# Tuning a nanobody against archaeal ribosomal protein eL18

The target is eL18, a protein of the large ribosomal subunit, from an unclassified Candidatus Bathyarchaeota archaeon. The site centers on a helix carrying both charged and hydrophobic side chains, along with the surface beside it.

Target sequence: MSPRRIRSTNPELVRLIRLLKKKARENSAAIWRDLAERLSKPKRRRIAVNLSRLNRYTKGDDTVVVPGKVLGAGSIDHPVKVAAFAFSEQARLKIIKAKGKCITIPELIEMNPKGTNVKIIG

Starting nanobody, 122 residues: AVQLQASGGGFVQPGGSLRLSCAASGFTAGSYGAGWFRQAPGKEREFVSYISSSGDSTYYEDSVKGRFTISRDNSKNTVYLQMNSLRAEDTATYYCAALPVKGSNFYPYMYWGQGTQVTVSS

Structure prediction before any mutation:
Amino acid sequence: MSPRRIRSTNPELVRLIRLLKKKARENSAAIWRDLAERLSKPKRRRIAVNLSRLNRYTKGDDTVVVPGKVLGAGSIDHPVKVAAFAFSEQARLKIIKAKGKCITIPELIEMNPKGTNVKIIG
Amino acid sequence: AVQLQASGGGFVQPGGSLRLSCAASGFTAGSYGAGWFRQAPGKEREFVSYISSSGDSTYYEDSVKGRFTISRDNSKNTVYLQMNSLRAEDTATYYCAALPVKGSNFYPYMYWGQGTQVTVSS
Repeated sequence: MSPRRIRSTNPELVRLIRLLKKKARENSAAIWRDLAERLSKPKRRRIAVNLSRLNRYTKGDDTVVVPGKVLGAGSIDHPVKVAAFAFSEQARLKIIKAKGKCITIPELIEMNPKGTNVKIIG
Repeated sequence: AVQLQASGGGFVQPGGSLRLSCAASGFTAGSYGAGWFRQAPGKEREFVSYISSSGDSTYYEDSVKGRFTISRDNSKNTVYLQMNSLRAEDTATYYCAALPVKGSNFYPYMYWGQGTQVTVSS
């Protein structure tokens, strides 16, 4: 059965999806396969998560991953380590102001190969 | 290679003024937002001010609002922080940072300059 070709104008997204599938297999970590599936969805079904949503569903010092883009709407009032495919300029600033961190999904995998205690938001 | 060169720190009496400069190289003007952070001994690095990549939006930590003004000159690829009405509590090492803006093809990068010391004392 031929695999469906990913049709994207964003080669970094394609590379990330491939990395997630590889790391899910290597680390026996279903979370990375789940993220790969979410990121593989058609563009119209991909998610964007604003800061109000992050604020509502996280507590201080949580580590979260967003399978999509983090937008700067709303506010966040506690430190969260946020991994995502992309961040708006405002989102990055507001997370840093709240003493959180913005990281890449590959960095998250390197730091936490099995994804233990990582929340998926989105 | 990208570089950020912060300068303009010094020793000043309370109520005085200083102007910090952050000269960027390796960045295209308008392709990054920029900000200032500070770190006092024994404390965490904290946000001070930020100016958007376009220059249209500025942000300030509450404790510096009305006393500090951030600006940029894209013809010189330089970001400034005018610090007025300085207080002893403003004593810290000040760091400039650049947050590139590159749509969905970018990871969340943050580049730091070397610090410049600001000391406010009688």

Numbering is sequential along each chain and follows no antibody scheme. At the start, the binder's framework residues Phe37 and Phe47 cover target Leu93, Ile96 and Lys97, while its CDR2 and CDR3 loops hydrogen-bond to target Glu89 and Arg92, respectively. All structures and binding changes here are computed, not measured.

## 1. Glutamine in place of Pro108

Pro108, in CDR3, rests against target Phe87, Cys102, Ile103 and Thr104. Our model suggests that glutamine here hinders recognition, so the starting nanobody remains the parent. No reliable pose emerges, but a flexible, polar side chain may be a poor substitute for a compact ring on this largely nonpolar patch.

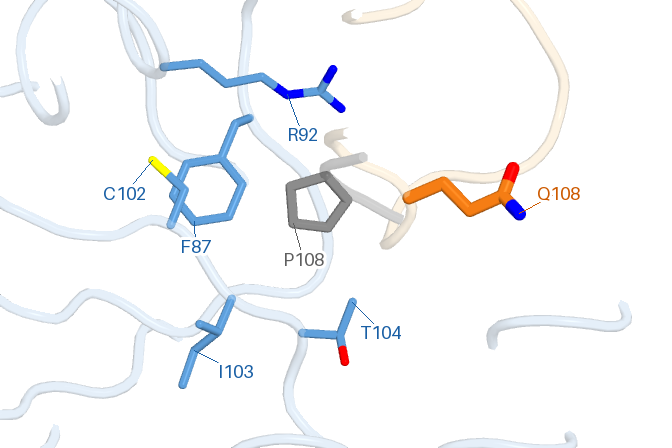
Binder Pro108 (old, gray) and glutamine (new, orange), with target Phe87, Arg92, Cys102, Ile103 and Thr104 in blue. In every panel, a dashed line is a polar contact in that particular model; the description keeps to bonds found in a majority of the models.

## 2. Glutamine in place of Gly103

Gly103, also in CDR3, has no steady contact with the target. Here's what glutamine does: it raises predicted affinity sharply, and this design becomes the parent.

Gln103 hydrogen-bonds to the backbone of target Phe87 and lies against that residue and Arg92. The pose shifts, so binder Ser53 and Val101 let go of target Glu89, while binder Ser104 and Asn105 gain hydrogen bonds to target Glu12. The benefit probably reflects both the added side chain and the reseated loop.

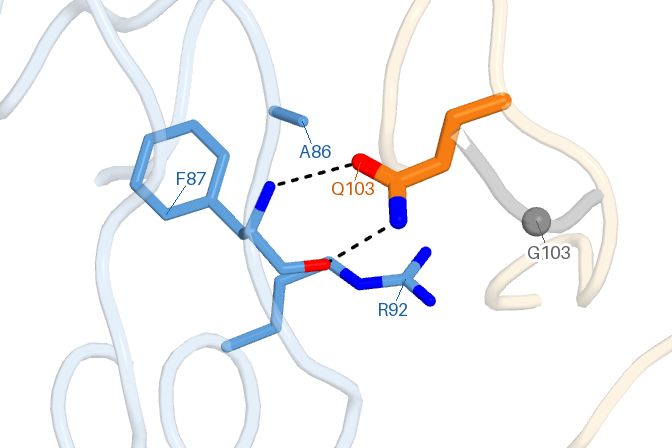
Glutamine in place of Gly103 near target Ala86, Phe87 and Arg92, with the old binder overlaid on the new pose.

## 3. Leucine in place of Phe106

In the parent's CDR3, Phe106 contacts target Glu12, Arg15, Leu16 and Pro106. Leucine is worth a look because it hardly moves predicted binding. It only grazes target Glu12 and Arg15, though new contacts from binder Gln103 and Tyr109 may compensate. The parent keeps phenylalanine.

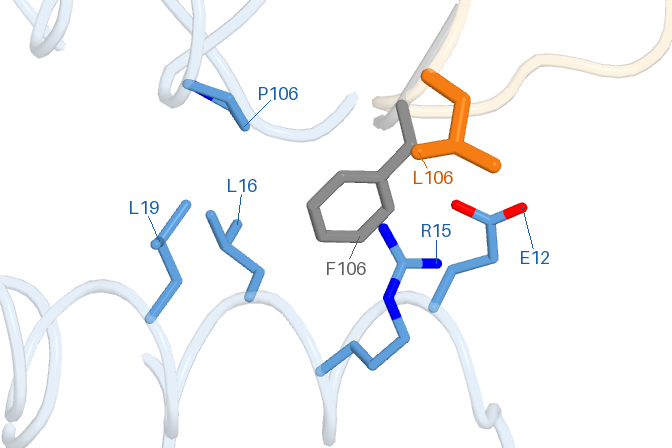
Leucine in place of Phe106, with target Glu12, Arg15, Leu16, Leu19 and Pro106.

## 4. Phenylalanine in place of Tyr107

CDR3's Tyr107 only brushes target Thr104. The model suggests that removing its hydroxyl leaves recognition about the same. Phenylalanine makes the same glancing contact, so the hydroxyl likely contributes little. Tyrosine stays.

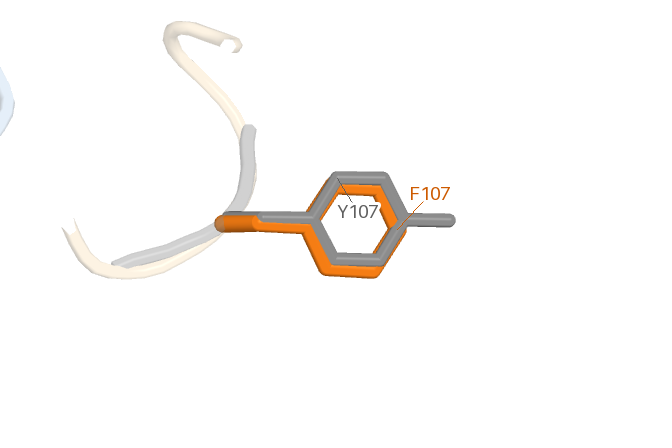
Phenylalanine in place of Tyr107, with no target residue near enough to draw.

## 5. Proline in place of Asn105

Asn105, in CDR3, makes backbone hydrogen bonds to target Glu12 and Thr104 and leans on target Phe85. Here's the prediction for proline: affinity rises greatly, giving a new parent.

Pro105 sits against target Glu12 and Phe85 without either hydrogen bond, and binder Tyr109 gains contact with target Ala86. Proline restricts backbone rotation, so it may hold the loop in a shape that fits the site.

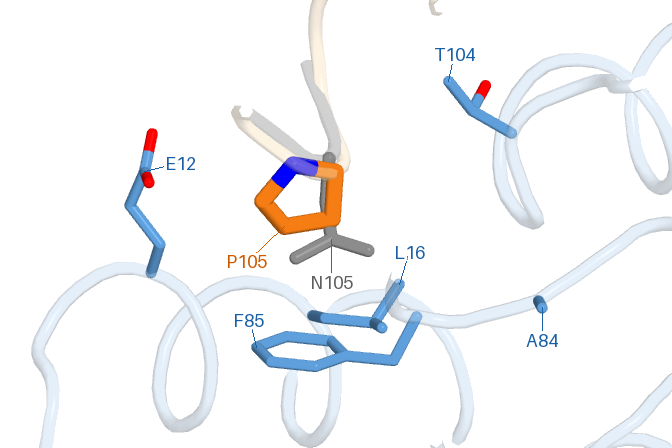
Proline in place of Asn105, with target Glu12, Leu16, Ala84, Phe85 and Thr104.

## 6. Lysine in place of Pro105

This mutation exchanges the ring touching target Glu12 and Phe85 for a long, positively charged chain. It deserves a look because it severely impairs predicted binding, and proline stays.

Lysine touches both residues and even restores a backbone hydrogen bond to target Glu12, although binder Tyr109 loses target Ala86. With asparagine and lysine both far behind proline, backbone restraint seems to matter more here than hydrogen bonding.

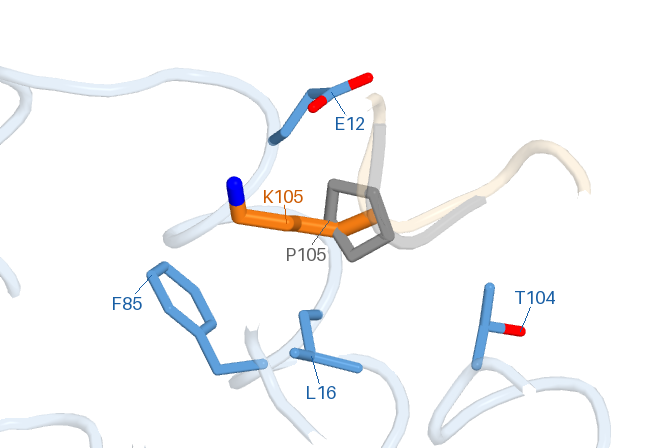
Lysine in place of Pro105, with target Glu12, Leu16, Phe85 and Thr104.

## 7. Histidine in place of Tyr50

Tyr50, in CDR2, hydrogen-bonds to target Glu89 and contacts both it and Leu93. Our model suggests that histidine has little effect on recognition. Only the contact with target Leu93 survives, which implies that the hydrogen bond is dispensable. The parent is unchanged.

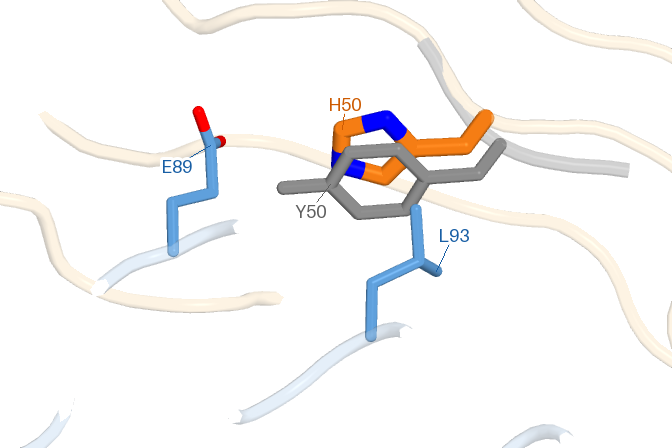
Histidine in place of Tyr50, with target Glu89 and Leu93.

## 8. Asparagine in place of Pro100

CDR3's Pro100 hydrogen-bonds through its backbone to target Arg92. Here's what asparagine does: it lowers predicted affinity, so proline is retained. The backbone bond persists, while binder Gln103 trades contact with target Arg92 for Ala86. That exchange explains little, and a looser loop may be the real cost.

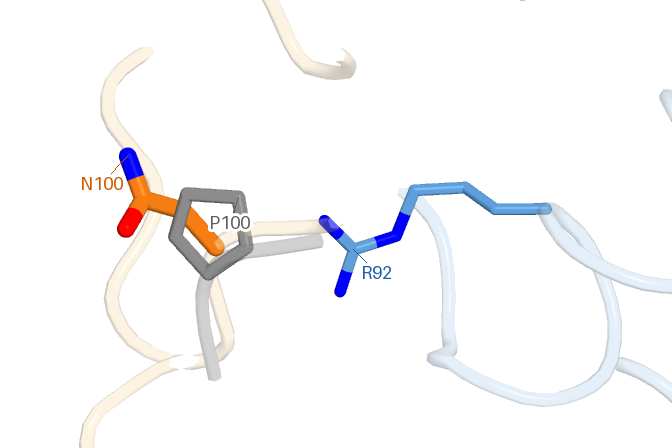
Asparagine in place of Pro100, with target Arg92.

## 9. Asparagine in place of Ser104

Ser104, in CDR3, hydrogen-bonds to target Glu12. Asparagine is worth noting because computed binding stays about level. It touches target Glu12 without the bond, which may be worth little when water competes for the same groups. Serine stays.

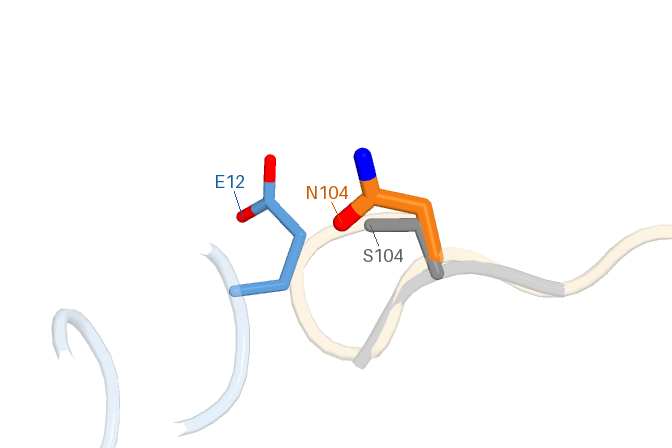
Asparagine in place of Ser104, with target Glu12.

## 10. Threonine in place of Ser52

CDR2's Ser52 just reaches target Glu89. The model suggests that threonine makes no real difference to recognition. Its contact is equally faint, so the extra methyl group apparently finds nothing to cover, and it is not carried forward.

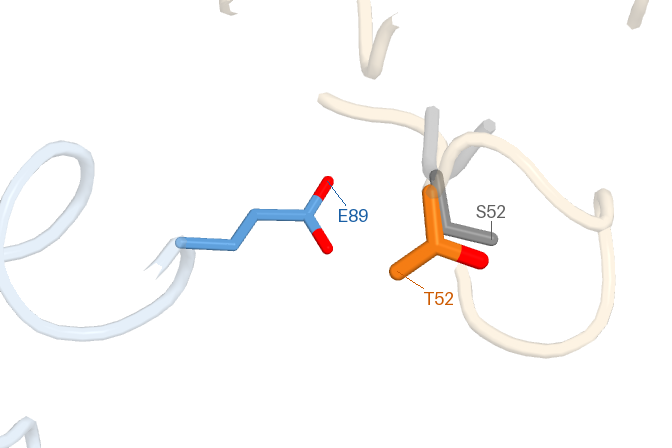
Threonine in place of Ser52, with target Glu89.

## 11. Isoleucine in place of Met110

Met110, near the end of CDR3, lies against target Ile96. Here's what isoleucine does: it raises modelled affinity, and this design becomes the parent.

Ile110 keeps that contact and adds target Arg92 and Cys102, while binder Ser53 regains its backbone hydrogen bond to target Glu89. The branched, less flexible side chain probably fits more snugly between the target's helix and strand.

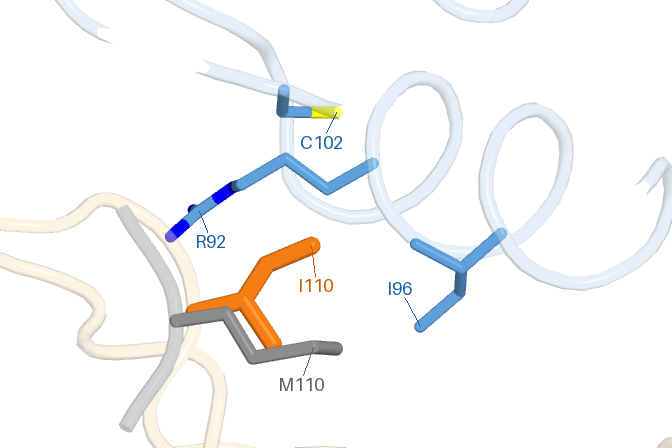
Isoleucine in place of Met110, with target Arg92, Ile96 and Cys102.

## 12. Valine in place of Ser53

Ser53, in CDR2, contributes that backbone bond to target Glu89. Valine merits a look because predicted binding scarcely changes. The bond gives way to a light touch, again suggesting that little depends on bonding to this glutamate. The parent keeps serine.

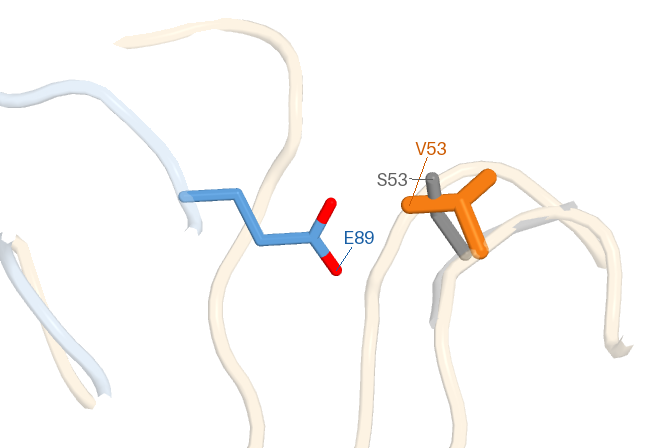
Valine in place of Ser53, with target Glu89.

## 13. Isoleucine in place of Tyr109

CDR3's Tyr109 hydrogen-bonds to the backbones of target Ala84 and Phe85, and through its own backbone to target Arg92. It also nestles among target Ala86, Phe87, Cys102, Ile103 and Thr104. Our model suggests that isoleucine hinders recognition, so tyrosine stays.

Isoleucine retains most of the packing but none of these hydrogen bonds, and binder Ser53 loses its bond too. Hydrophobic bulk alone seems insufficient in this pocket.

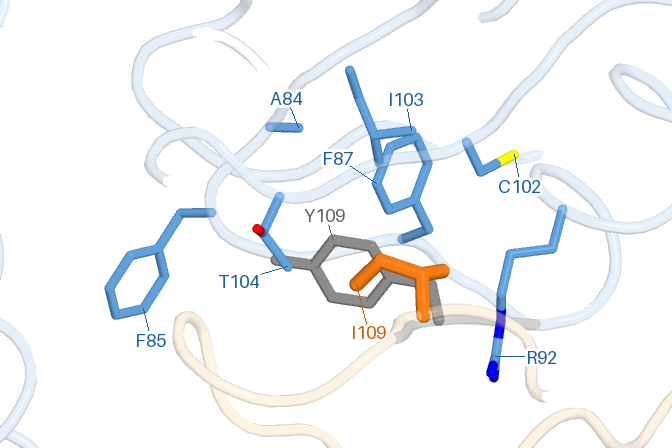
Isoleucine in place of Tyr109, with target Ala84, Phe85, Phe87, Arg92 and Cys102 through Thr104.

## 14. Leucine in place of Gln103

Gln103, in CDR3, bonds to the backbone of target Phe87 and touches target Arg92. Leucine is worth a look because expected binding holds about steady. It contacts target Ala86, Phe87 and Arg92 with no hydrogen bond, so filling the space that glycine leaves empty may be what counts. The parent keeps glutamine.

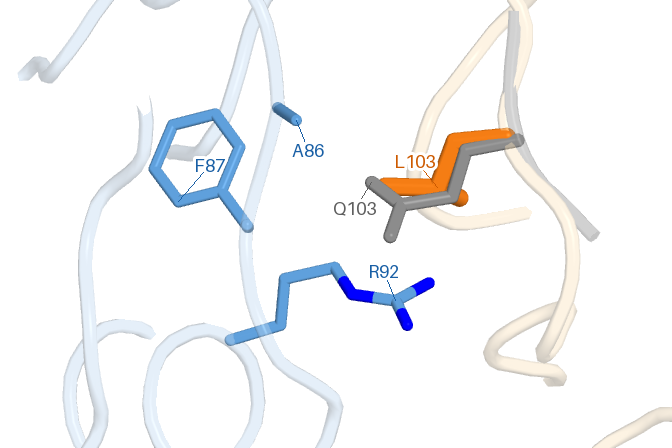
Leucine in place of Gln103, with target Ala86, Phe87 and Arg92.

## 15. Lysine in place of Tyr109

Tyr109 fills its pocket beside target Phe87 and bonds to the target backbone at Ala84 and Phe85. Here's the prediction for lysine: affinity falls, and the parent stands.

Lysine preserves much of the packing and the bonds to target Phe85 and Arg92, but loses target Ala84 and Ala86. Together with isoleucine, this suggests that the pocket prefers a rigid ring with a polar tip.

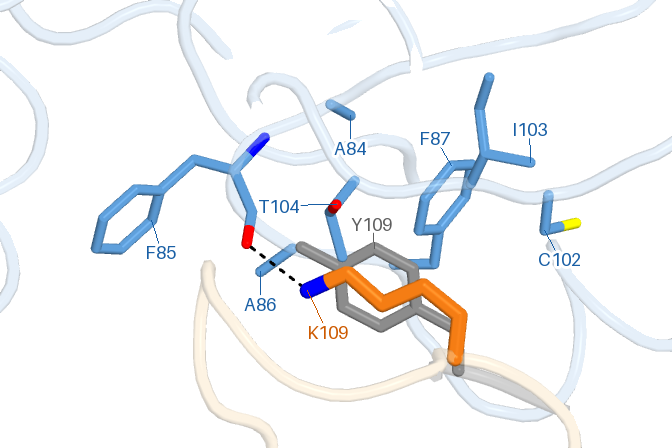
Lysine in place of Tyr109, with target Ala84 through Phe87 and Cys102 through Thr104.

## 16. Proline in place of Leu99

Leu99, at the base of CDR3, presses against target Arg92 and Leu93. The model suggests that proline greatly hinders recognition, so leucine stays. The complex is too uncertain to read contacts from, but proline may distort the loop's base while also removing leucine's reach.

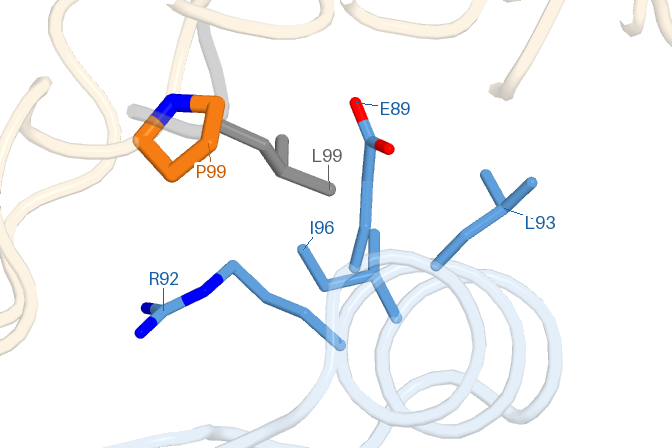
Proline in place of Leu99, with target Glu89, Arg92, Leu93 and Ile96.

## 17. Tryptophan in place of Phe106

CDR3's Phe106 lies across target Glu12, Arg15, Leu16 and Pro106. Here's what tryptophan does: it leaves predicted affinity about the same, and is not adopted. It keeps those contacts, reaches target Leu19 and bonds to the backbone of target Glu12. Since leucine also ties, the extent of contact does not explain the outcomes here.

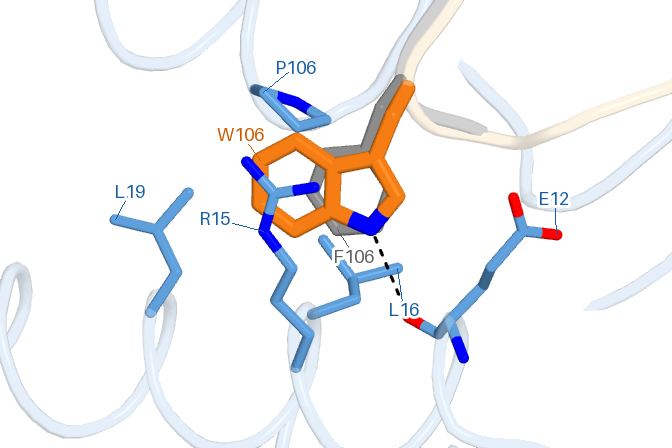
Tryptophan in place of Phe106, with target Glu12, Arg15, Leu16, Leu19 and Pro106.

## What this target wants from a binder

The best is design 11, which carries Gln103, Pro105 and Ile110. Its interface is modelled with confidence, and it is predicted to bind far better than the start.

Final sequence: AVQLQASGGGFVQPGGSLRLSCAASGFTAGSYGAGWFRQAPGKEREFVSYISSSGDSTYYEDSVKGRFTISRDNSKNTVYLQMNSLRAEDTATYYCAALPVKQSPFYPYIYWGQGTQVTVSS

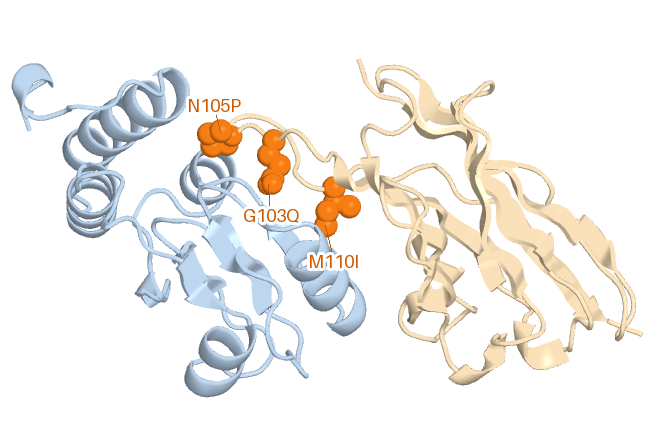
The final complex, with the target pale blue, the binder pale orange and side chains that differ from the start as orange spheres.

The predictions favor a well-braced CDR3 running from the target helix bearing Arg92 and Ile96 across to target Phe85 and Glu12. On the binder, that means proline at 100 and 105, a space-filling glutamine or leucine at 103, and leucine at 99 and isoleucine at 110 against the helix. Position 109 does best with tyrosine, which both packs and bonds to the target backbone. Proline is also preferred to glutamine at 108, though that comparison comes only from the starting design.

Binder positions 50, 52, 53, 104, 106 and 107 tolerate the mutations tried without predicted gain. The predictions argue against replacing the loop's prolines with flexible polar residues, putting proline at 99, or giving up the ring at 109. They also caution against judging a mutation by its hydrogen bonds alone.